Editing a nanobody against a DUF86 domain-containing protein

The target, a DUF86 domain-containing protein from Flavobacteriales: MKHNLGNLERINHILDAIEKIEIITENISMETFNSNMEKYLSVERLLEIIGEAANHISEEVLYDEDNSTPWKLIIGLRNILSHEYFRVDSKTIYQLATKDIVPLKKEILRIKNKLENN

The starting nanobody (VHH): EVQLLESGGGLVQPGGSLRLSCAASGFTFDDYAMSWVRQAPGKGPEWVSGIDGDGSSTYYADSVKGRFTISRDNSKNTLYLQMNSLRAEDTAVYYCAKGIKLFFSFIEDYRGQGTLVTVSS

Backbone model:
Amino acid sequence: MKHNLGNLERINHILDAIEKIEIITENISMETFNSNMEKYLSVERLLEIIGEAANHISEEVLYDEDNSTPWKLIIGLRNILSHEYFRVDSKTIYQLATKDIVPLKKEILRIKNKLENN
Amino acid sequence: EVQLLESGGGLVQPGGSLRLSCAASGFTFDDYAMSWVRQAPGKGPEWVSGIDGDGSSTYYADSVKGRFTISRDNSKNTLYLQMNSLRAEDTAVYYCAKGIKLFFSFIEDYRGQGTLVTVSS
Repeated sequence: MKHNLGNLERINHILDAIEKIEIITENISMETFNSNMEKYLSVERLLEIIGEAANHISEEVLYDEDNSTPWKLIIGLRNILSHEYFRVDSKTIYQLATKDIVPLKKEILRIKNKLENN
Repeated sequence: EVQLLESGGGLVQPGGSLRLSCAASGFTFDDYAMSWVRQAPGKGPEWVSGIDGDGSSTYYADSVKGRFTISRDNSKNTLYLQMNSLRAEDTAVYYCAKGIKLFFSFIEDYRGQGTLVTVSS
């Protein structure tokens, strides 16, 4: 209970970032995305925000069930997407934003609903 | 200091076979997904194949399915690509890459210097 308000705040930051990514990538082709640096850099920053926010959620909340969500890797997105990892190309960013976001959103919504029902 | 050293490239006739190796050092090999990426002359990089850290799952681009086999030997810190039924369009510099796999996407964080494969009569 004593971490739930802070955890919910971080969960809502993740959900907000996911929803912004969805708006940016709505009905966009990979080719249009790859040629639009504003969209590519915005999505990259939003992915970094997701990793940073997840890093501040307590382990008891993130690992409440045995499932295949790769939270350590999601938390590490910030480090991978830093200047030292400029080699992440826009095709990979597009795939993260349009494919990997889907199961992540599902899991974040599950966790949010669980915390709100306590 | 991460190092990835590819080897095994060369000249081969169409229909032939080659086996590429990638010797890894400077990181805990088993913790990371590995992949092969190729770049043909005058073209952009193309992902070829990937394998998770423990080797339990392998992934292939449609253009190489059934012809190429990715594998790893975690006791030797080595990644392999067995290439069979080679075609002229397989001509490229082949790079070994270290990364992580989320749900679907491979995120490369380091790439080697590559080894040239030429498929020609």

The site is mostly helical. Target Leu73, Ile74, Ile80, Val88 and Leu96 form a hydrophobic surface, which the binder covers with Ile100, Leu102 and Ile107 of CDR3. Beside it lies target Asp100, hydrogen-bonded to the backbone of binder Phe103, Phe104 and Ser105. Numbering is sequential along each chain and follows no antibody scheme. All structures and binding effects here are computed predictions, and none is an experimental measurement. Each step edits the incumbent, the best design so far.

The first step changes binder Phe103 to His. The phenyl ring lies against target Thr69, Pro70, Asp100, Pro103 and Leu104. The variant is a comparable predicted binder, and the starting design stays. Histidine keeps the backbone bond to target Asp100 but packs only against Pro103. Elsewhere, binder Asp31 gains a salt bridge to target Lys72, binder Leu102 reaches target Asp100, and binder Phe104 trades its contact with target Pro103 for a backbone bond to Gln95. These gains may offset the lost packing.

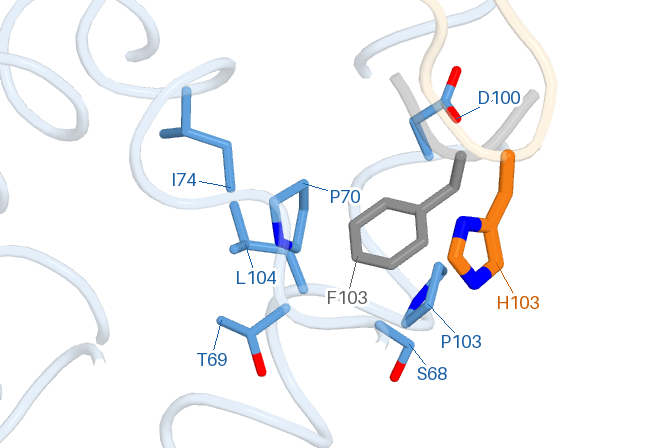
Binder Phe103 to His, with the old side chain gray, the new one orange, and target residues including Pro70, Asp100 and Pro103 blue. These views use one predicted model apiece and draw its polar contacts as dashes; the discussion ignores those that don't recur across predictions.

The next step combines binder Phe103 to His with Phe104 to His. The second ring normally rests on target Lys99, Asp100 and Pro103. This is a poorer predicted binder, with no reliable placement on the target. Since His103 alone is tolerated, the added edit appears responsible, perhaps because the loop cannot afford to have both rings turn polar.

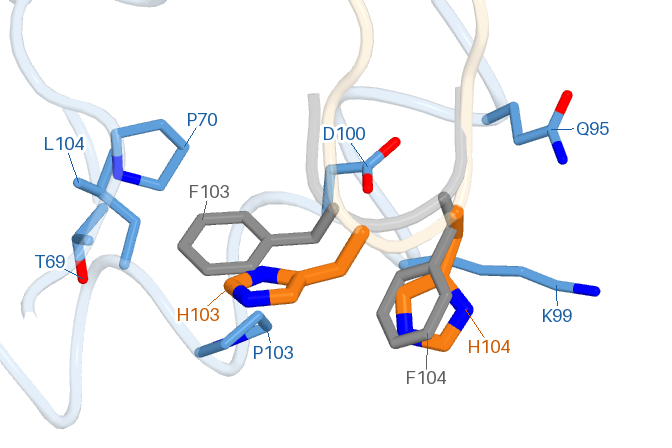
Binder Phe103 to His and Phe104 to His, beside target Pro70, Lys99, Asp100 and Pro103.

Binder Ser105 to Asp replaces a residue that touches target Leu96 and bonds to Asp100 through both backbone and hydroxyl. The result is a poorer predicted binder. Its pose is uncertain, but the likely trouble is a negative charge facing the target's carboxylate where a hydrogen-bond donor used to be.

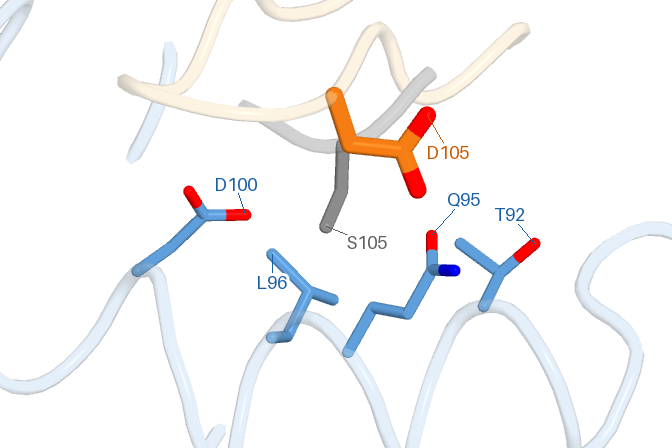
Binder Ser105 to Asp, with target Thr92, Gln95, Leu96 and Asp100.

Further along CDR3 come Ile107 to Val and Asp109 to Val. The isoleucine contacts target Ile80, Val88 and Leu96, while the aspartate has no lasting partner on the target. The pair makes a better predicted binder, which becomes the incumbent. Val107 keeps target Val88 and Leu96 and meets Leu77 in place of Ile80, while Val109 takes up target Ile80 and Phe86. Broader hydrophobic coverage probably helps, though the edits cannot be credited separately.

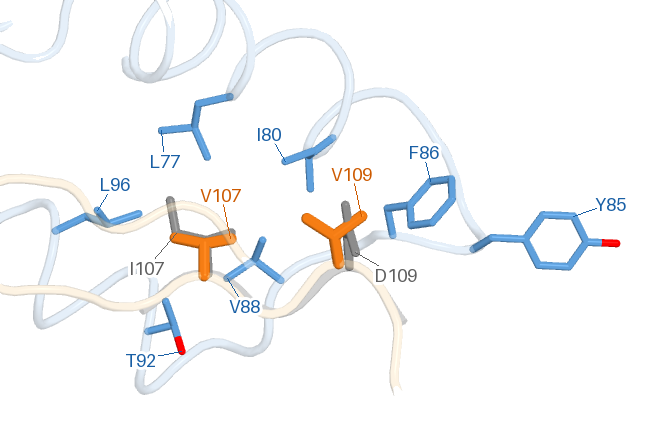
Binder Ile107 to Val and Asp109 to Val, with target Leu77, Ile80, Phe86, Val88 and Leu96.

With both valines in place, binder Phe103 to Pro alters the residue that spans target Pro70 and Pro103 and bonds to Asp100. The variant is a poorer predicted binder and has no dependable pose. Proline lacks both the aromatic ring and the backbone NH, and it constrains the loop, any of which could matter.

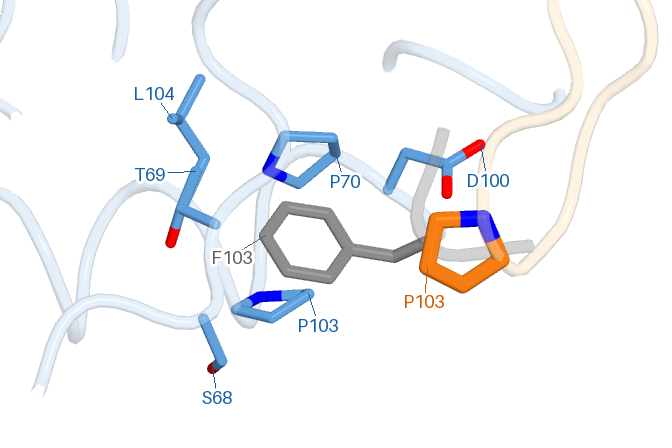
Binder Phe103 to Pro, among target Thr69, Pro70, Asp100 and Pro103.

Binder Phe103 to Asn and Phe104 to His together replace the rings lying around target Asp100 and Pro103. This design is a far poorer predicted binder, and its contacts cannot be assigned with confidence. Asparagine is small and polar, so it plausibly preserves even less packing than histidine does in the earlier pair.

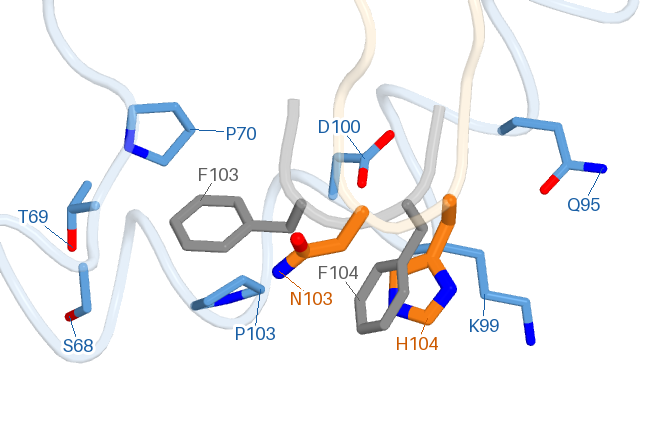
Binder Phe103 to Asn and Phe104 to His, near target Pro70, Lys99, Asp100 and Pro103.

Another step pairs binder Leu102 to Phe with Phe104 to Ser. The leucine sits among target Leu73, Ile74 and Leu96, and the phenylalanine against target Lys99, Asp100 and Pro103. A far poorer predicted binder results, with no clear binding geometry. Crowding at the first position, lost surface at the second, or both could be responsible.

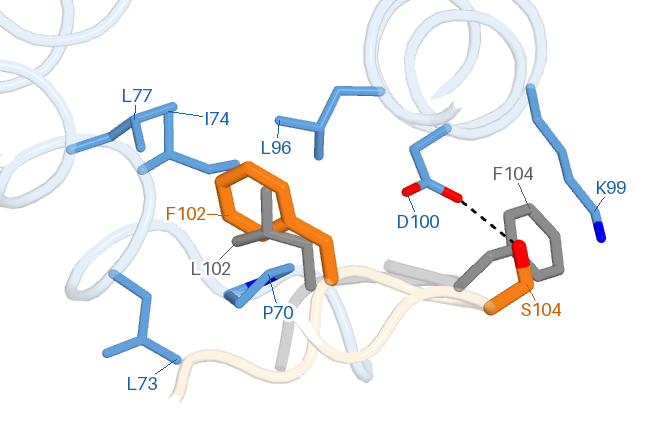
Binder Leu102 to Phe and Phe104 to Ser, with target Leu73, Ile74, Leu96 and Lys99.

Binder Phe104 to Lys and Ser105 to Tyr change the ring beside target Lys99 and the hydroxyl bonded to target Asp100. The variant is a far poorer predicted binder and cannot be placed reliably. Lysine would bring a like charge near target Lys99, and tyrosine is probably too long to reproduce serine's bond, but the step does not separate these effects.

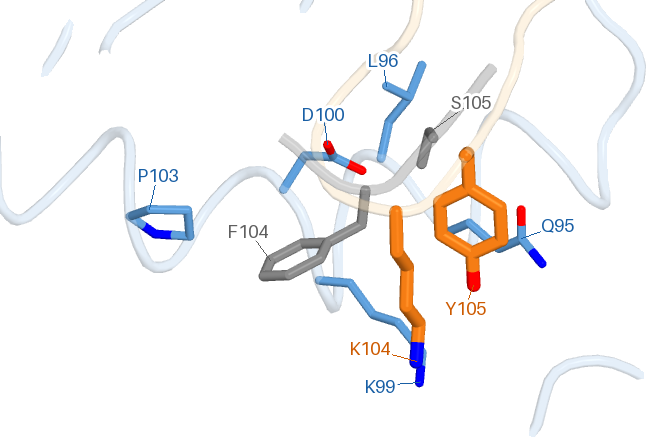
Binder Phe104 to Lys and Ser105 to Tyr, laid onto the earlier design's pose beside target Leu96, Lys99 and Asp100.

Binder Ile100 to Leu moves the branch point of a side chain that touches target Leu73 and Ile80. As a predicted binder it is about level with the incumbent, so isoleucine stays. Leucine contacts target Leu77 and Ile80, while binder Leu102 loses target Leu73 and binder Ser105 gains target Gln95. It looks like an even exchange of packing.

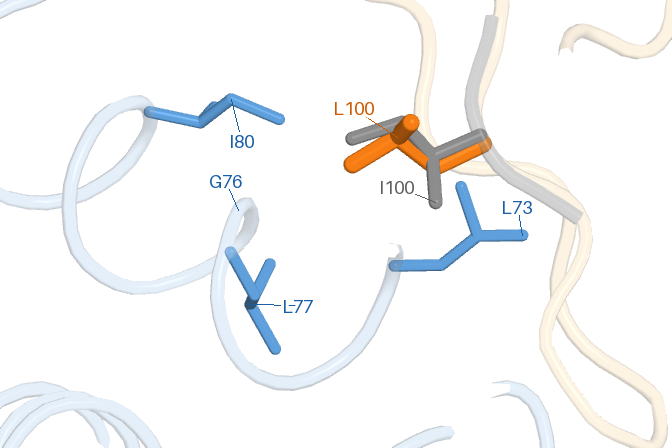
Binder Ile100 to Leu, with target Leu73, Gly76, Leu77 and Ile80.

In CDR1, Tyr32 to Leu edits a binder residue with no persistent target contact. The design is a better predicted binder and takes over as incumbent. The leucine makes no consistent contact either, so direct packing does not explain the gain. Elsewhere, binder Ser56 hydrogen-bonds to target Lys72, binder Tyr59 meets target Leu73, and binder Lys98 forms a salt bridge with target Glu84, while binder Val109 leaves target Phe86. The smaller side chain may let the nanobody settle differently.

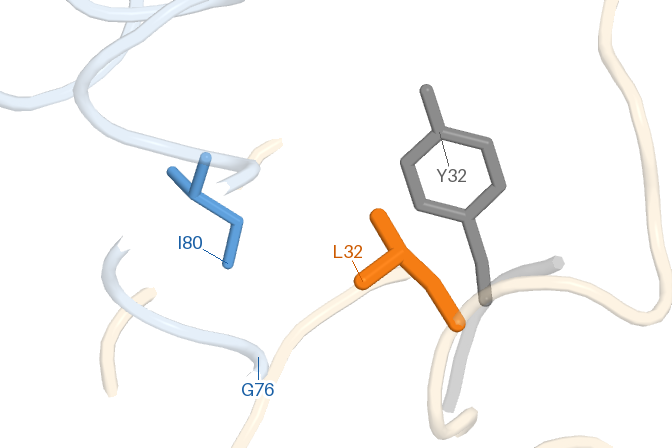
Binder Tyr32 to Leu near target Gly76 and Ile80, with the old binder laid onto the new pose.

In CDR2, Asp52 to Ala replaces a binder carboxylate that forms a salt bridge with target Lys72. This is a similar predicted binder, and the incumbent keeps its aspartate. Alanine has no stable contact, while binder Tyr59 picks up target Pro70. The bridge seems dispensable, perhaps because water competes for both charges or the new packing compensates.

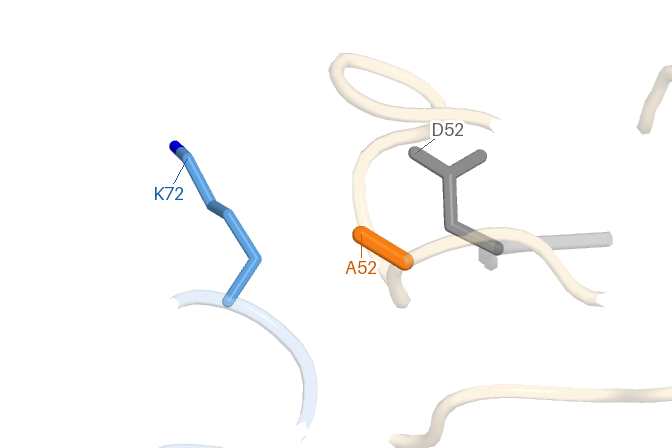
Binder Asp52 to Ala, opposite target Lys72.

Binder Ile100 to Leu is now tried in the design carrying Leu32, where the isoleucine touches target Leu73, Leu77 and Ile80. Here it gives a better predicted binder and is carried forward. Leucine keeps target Leu73 and Ile80 and meets Gly76 instead of Leu77. Glycine leaves a hollow on a helix face that leucine's forked tip may fill. The same edit was neutral with Tyr32, so its benefit appears to depend on how the binder is seated.

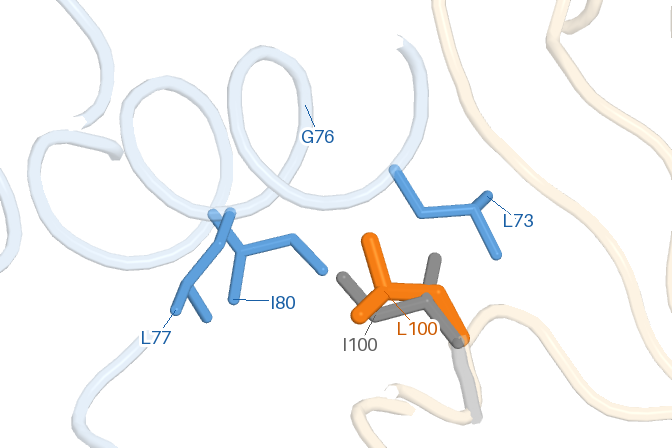
Binder Ile100 to Leu, against target Leu73, Gly76, Leu77 and Ile80.

Binder Ser56 to Ile and Ser105 to Asp replace hydroxyls bonded to target Lys72 and Asp100, respectively. The variant is a far poorer predicted binder, without a trustworthy pose. Asp105 is already unfavorable alone in the starting design, so charge repulsion is again a likely contributor; the share due to Ile56 is unknown.

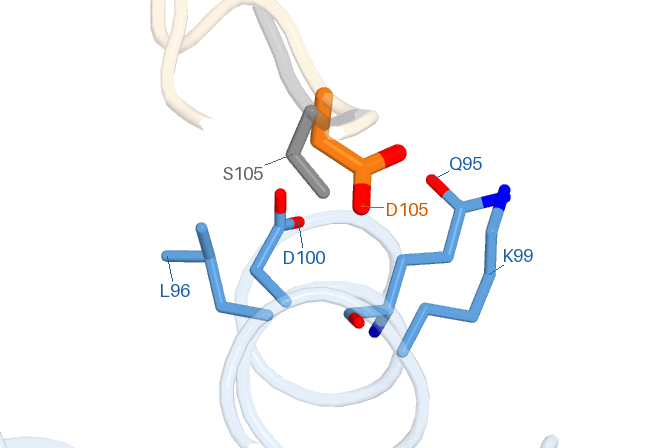
Binder Ser105 to Asp, beside target Gln95, Leu96, Lys99 and Asp100.

Binder Leu102 to Phe, now on its own, enlarges the side chain lying among target Leu73, Ile74 and Leu96. It is a poorer predicted binder. The ring keeps those neighbors and adds target Leu77 and Asp100, so the contacts do not account for the decline. It may fit with strain or crowd the hydrogen bonds around target Asp100.

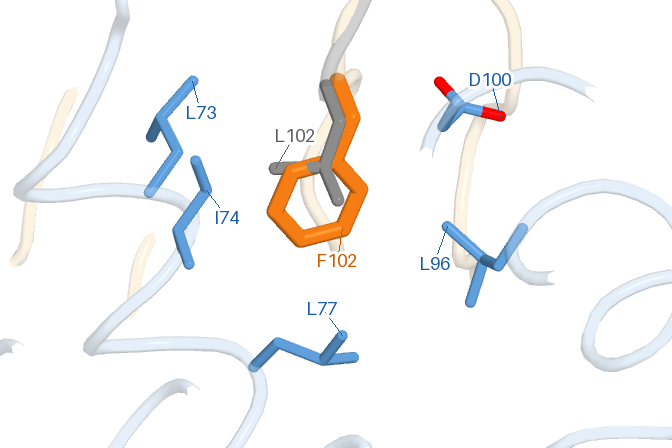
Binder Leu102 to Phe, among target Leu73, Ile74, Leu77, Leu96 and Asp100.

Binder Phe103 to Pro is repeated on the present incumbent, whose ring still contacts target Thr69, Pro70, Asp100, Pro103 and Leu104. This yields a far poorer predicted binder. Proline touches only target Pro70 and makes no backbone bond to Asp100, and binder Phe104 loses target Pro103. The edit thus seems to cost packing and polar anchoring at once, while disturbing its neighbor.

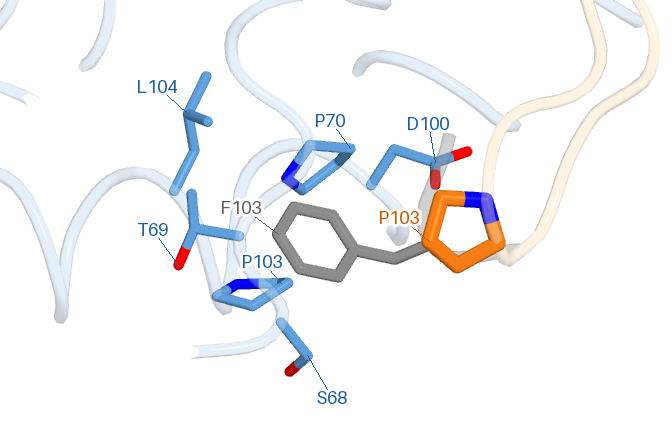
Binder Phe103 to Pro, with target Thr69, Pro70, Asp100, Pro103 and Leu104.

Binder Phe103 to Gly and Phe104 to Ser exchange the rings covering target Pro70, Lys99, Asp100 and Pro103 for very small residues. The outcome is a far poorer predicted binder with no well-defined pose. Most of the packing surface is gone, and glycine may also loosen the backbone that faces target Asp100.

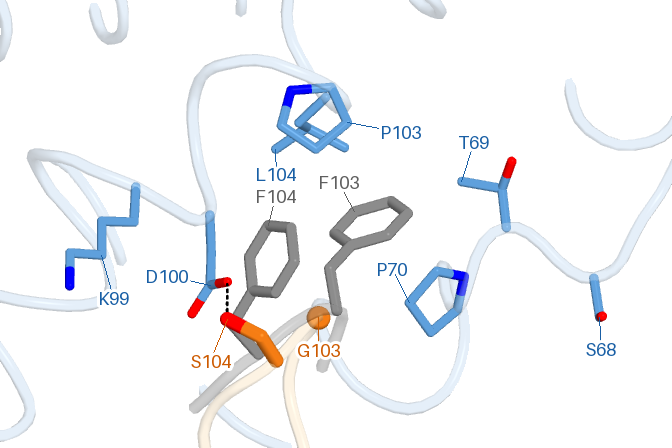
Binder Phe103 to Gly and Phe104 to Ser, near target Pro70, Lys99, Asp100 and Pro103.

The best design overall carries Tyr32 to Leu, Ile100 to Leu, Ile107 to Val and Asp109 to Val. It is a far better predicted binder than the start, although confidence in its interface is only moderate. In this complex, binder Leu32 does touch target Asn79.

Its sequence: EVQLLESGGGLVQPGGSLRLSCAASGFTFDDLAMSWVRQAPGKGPEWVSGIDGDGSSTYYADSVKGRFTISRDNSKNTLYLQMNSLRAEDTAVYYCAKGLKLFFSFVEVYRGQGTLVTVSS

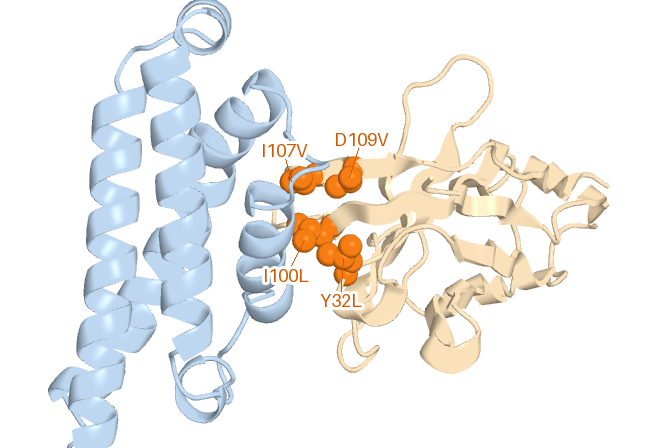
The final complex, with the target pale blue, the binder pale orange, and side chains that differ from the start as orange spheres.

Against this target, the predictions favor a CDR3 that presents the backbone of binder residues 103 to 105, and the small hydroxyl of Ser105, to target Asp100. They favor aromatic rings at binder positions 103 and 104, with histidine tolerated at 103 while Phe104 remains. Over the hydrophobic surface they prefer aliphatic side chains: leucine at binder 102, leucine at 100 once Leu32 is present in CDR1, and the valine pair at 107 and 109. The salt bridge from binder Asp52 appears optional. The changes to avoid in the binder are aspartate at 105, proline at 103, phenylalanine at 102, and small or polar replacements for both rings together. Every variant lacking Phe104 is also a poorer predicted binder, although that residue is never edited alone.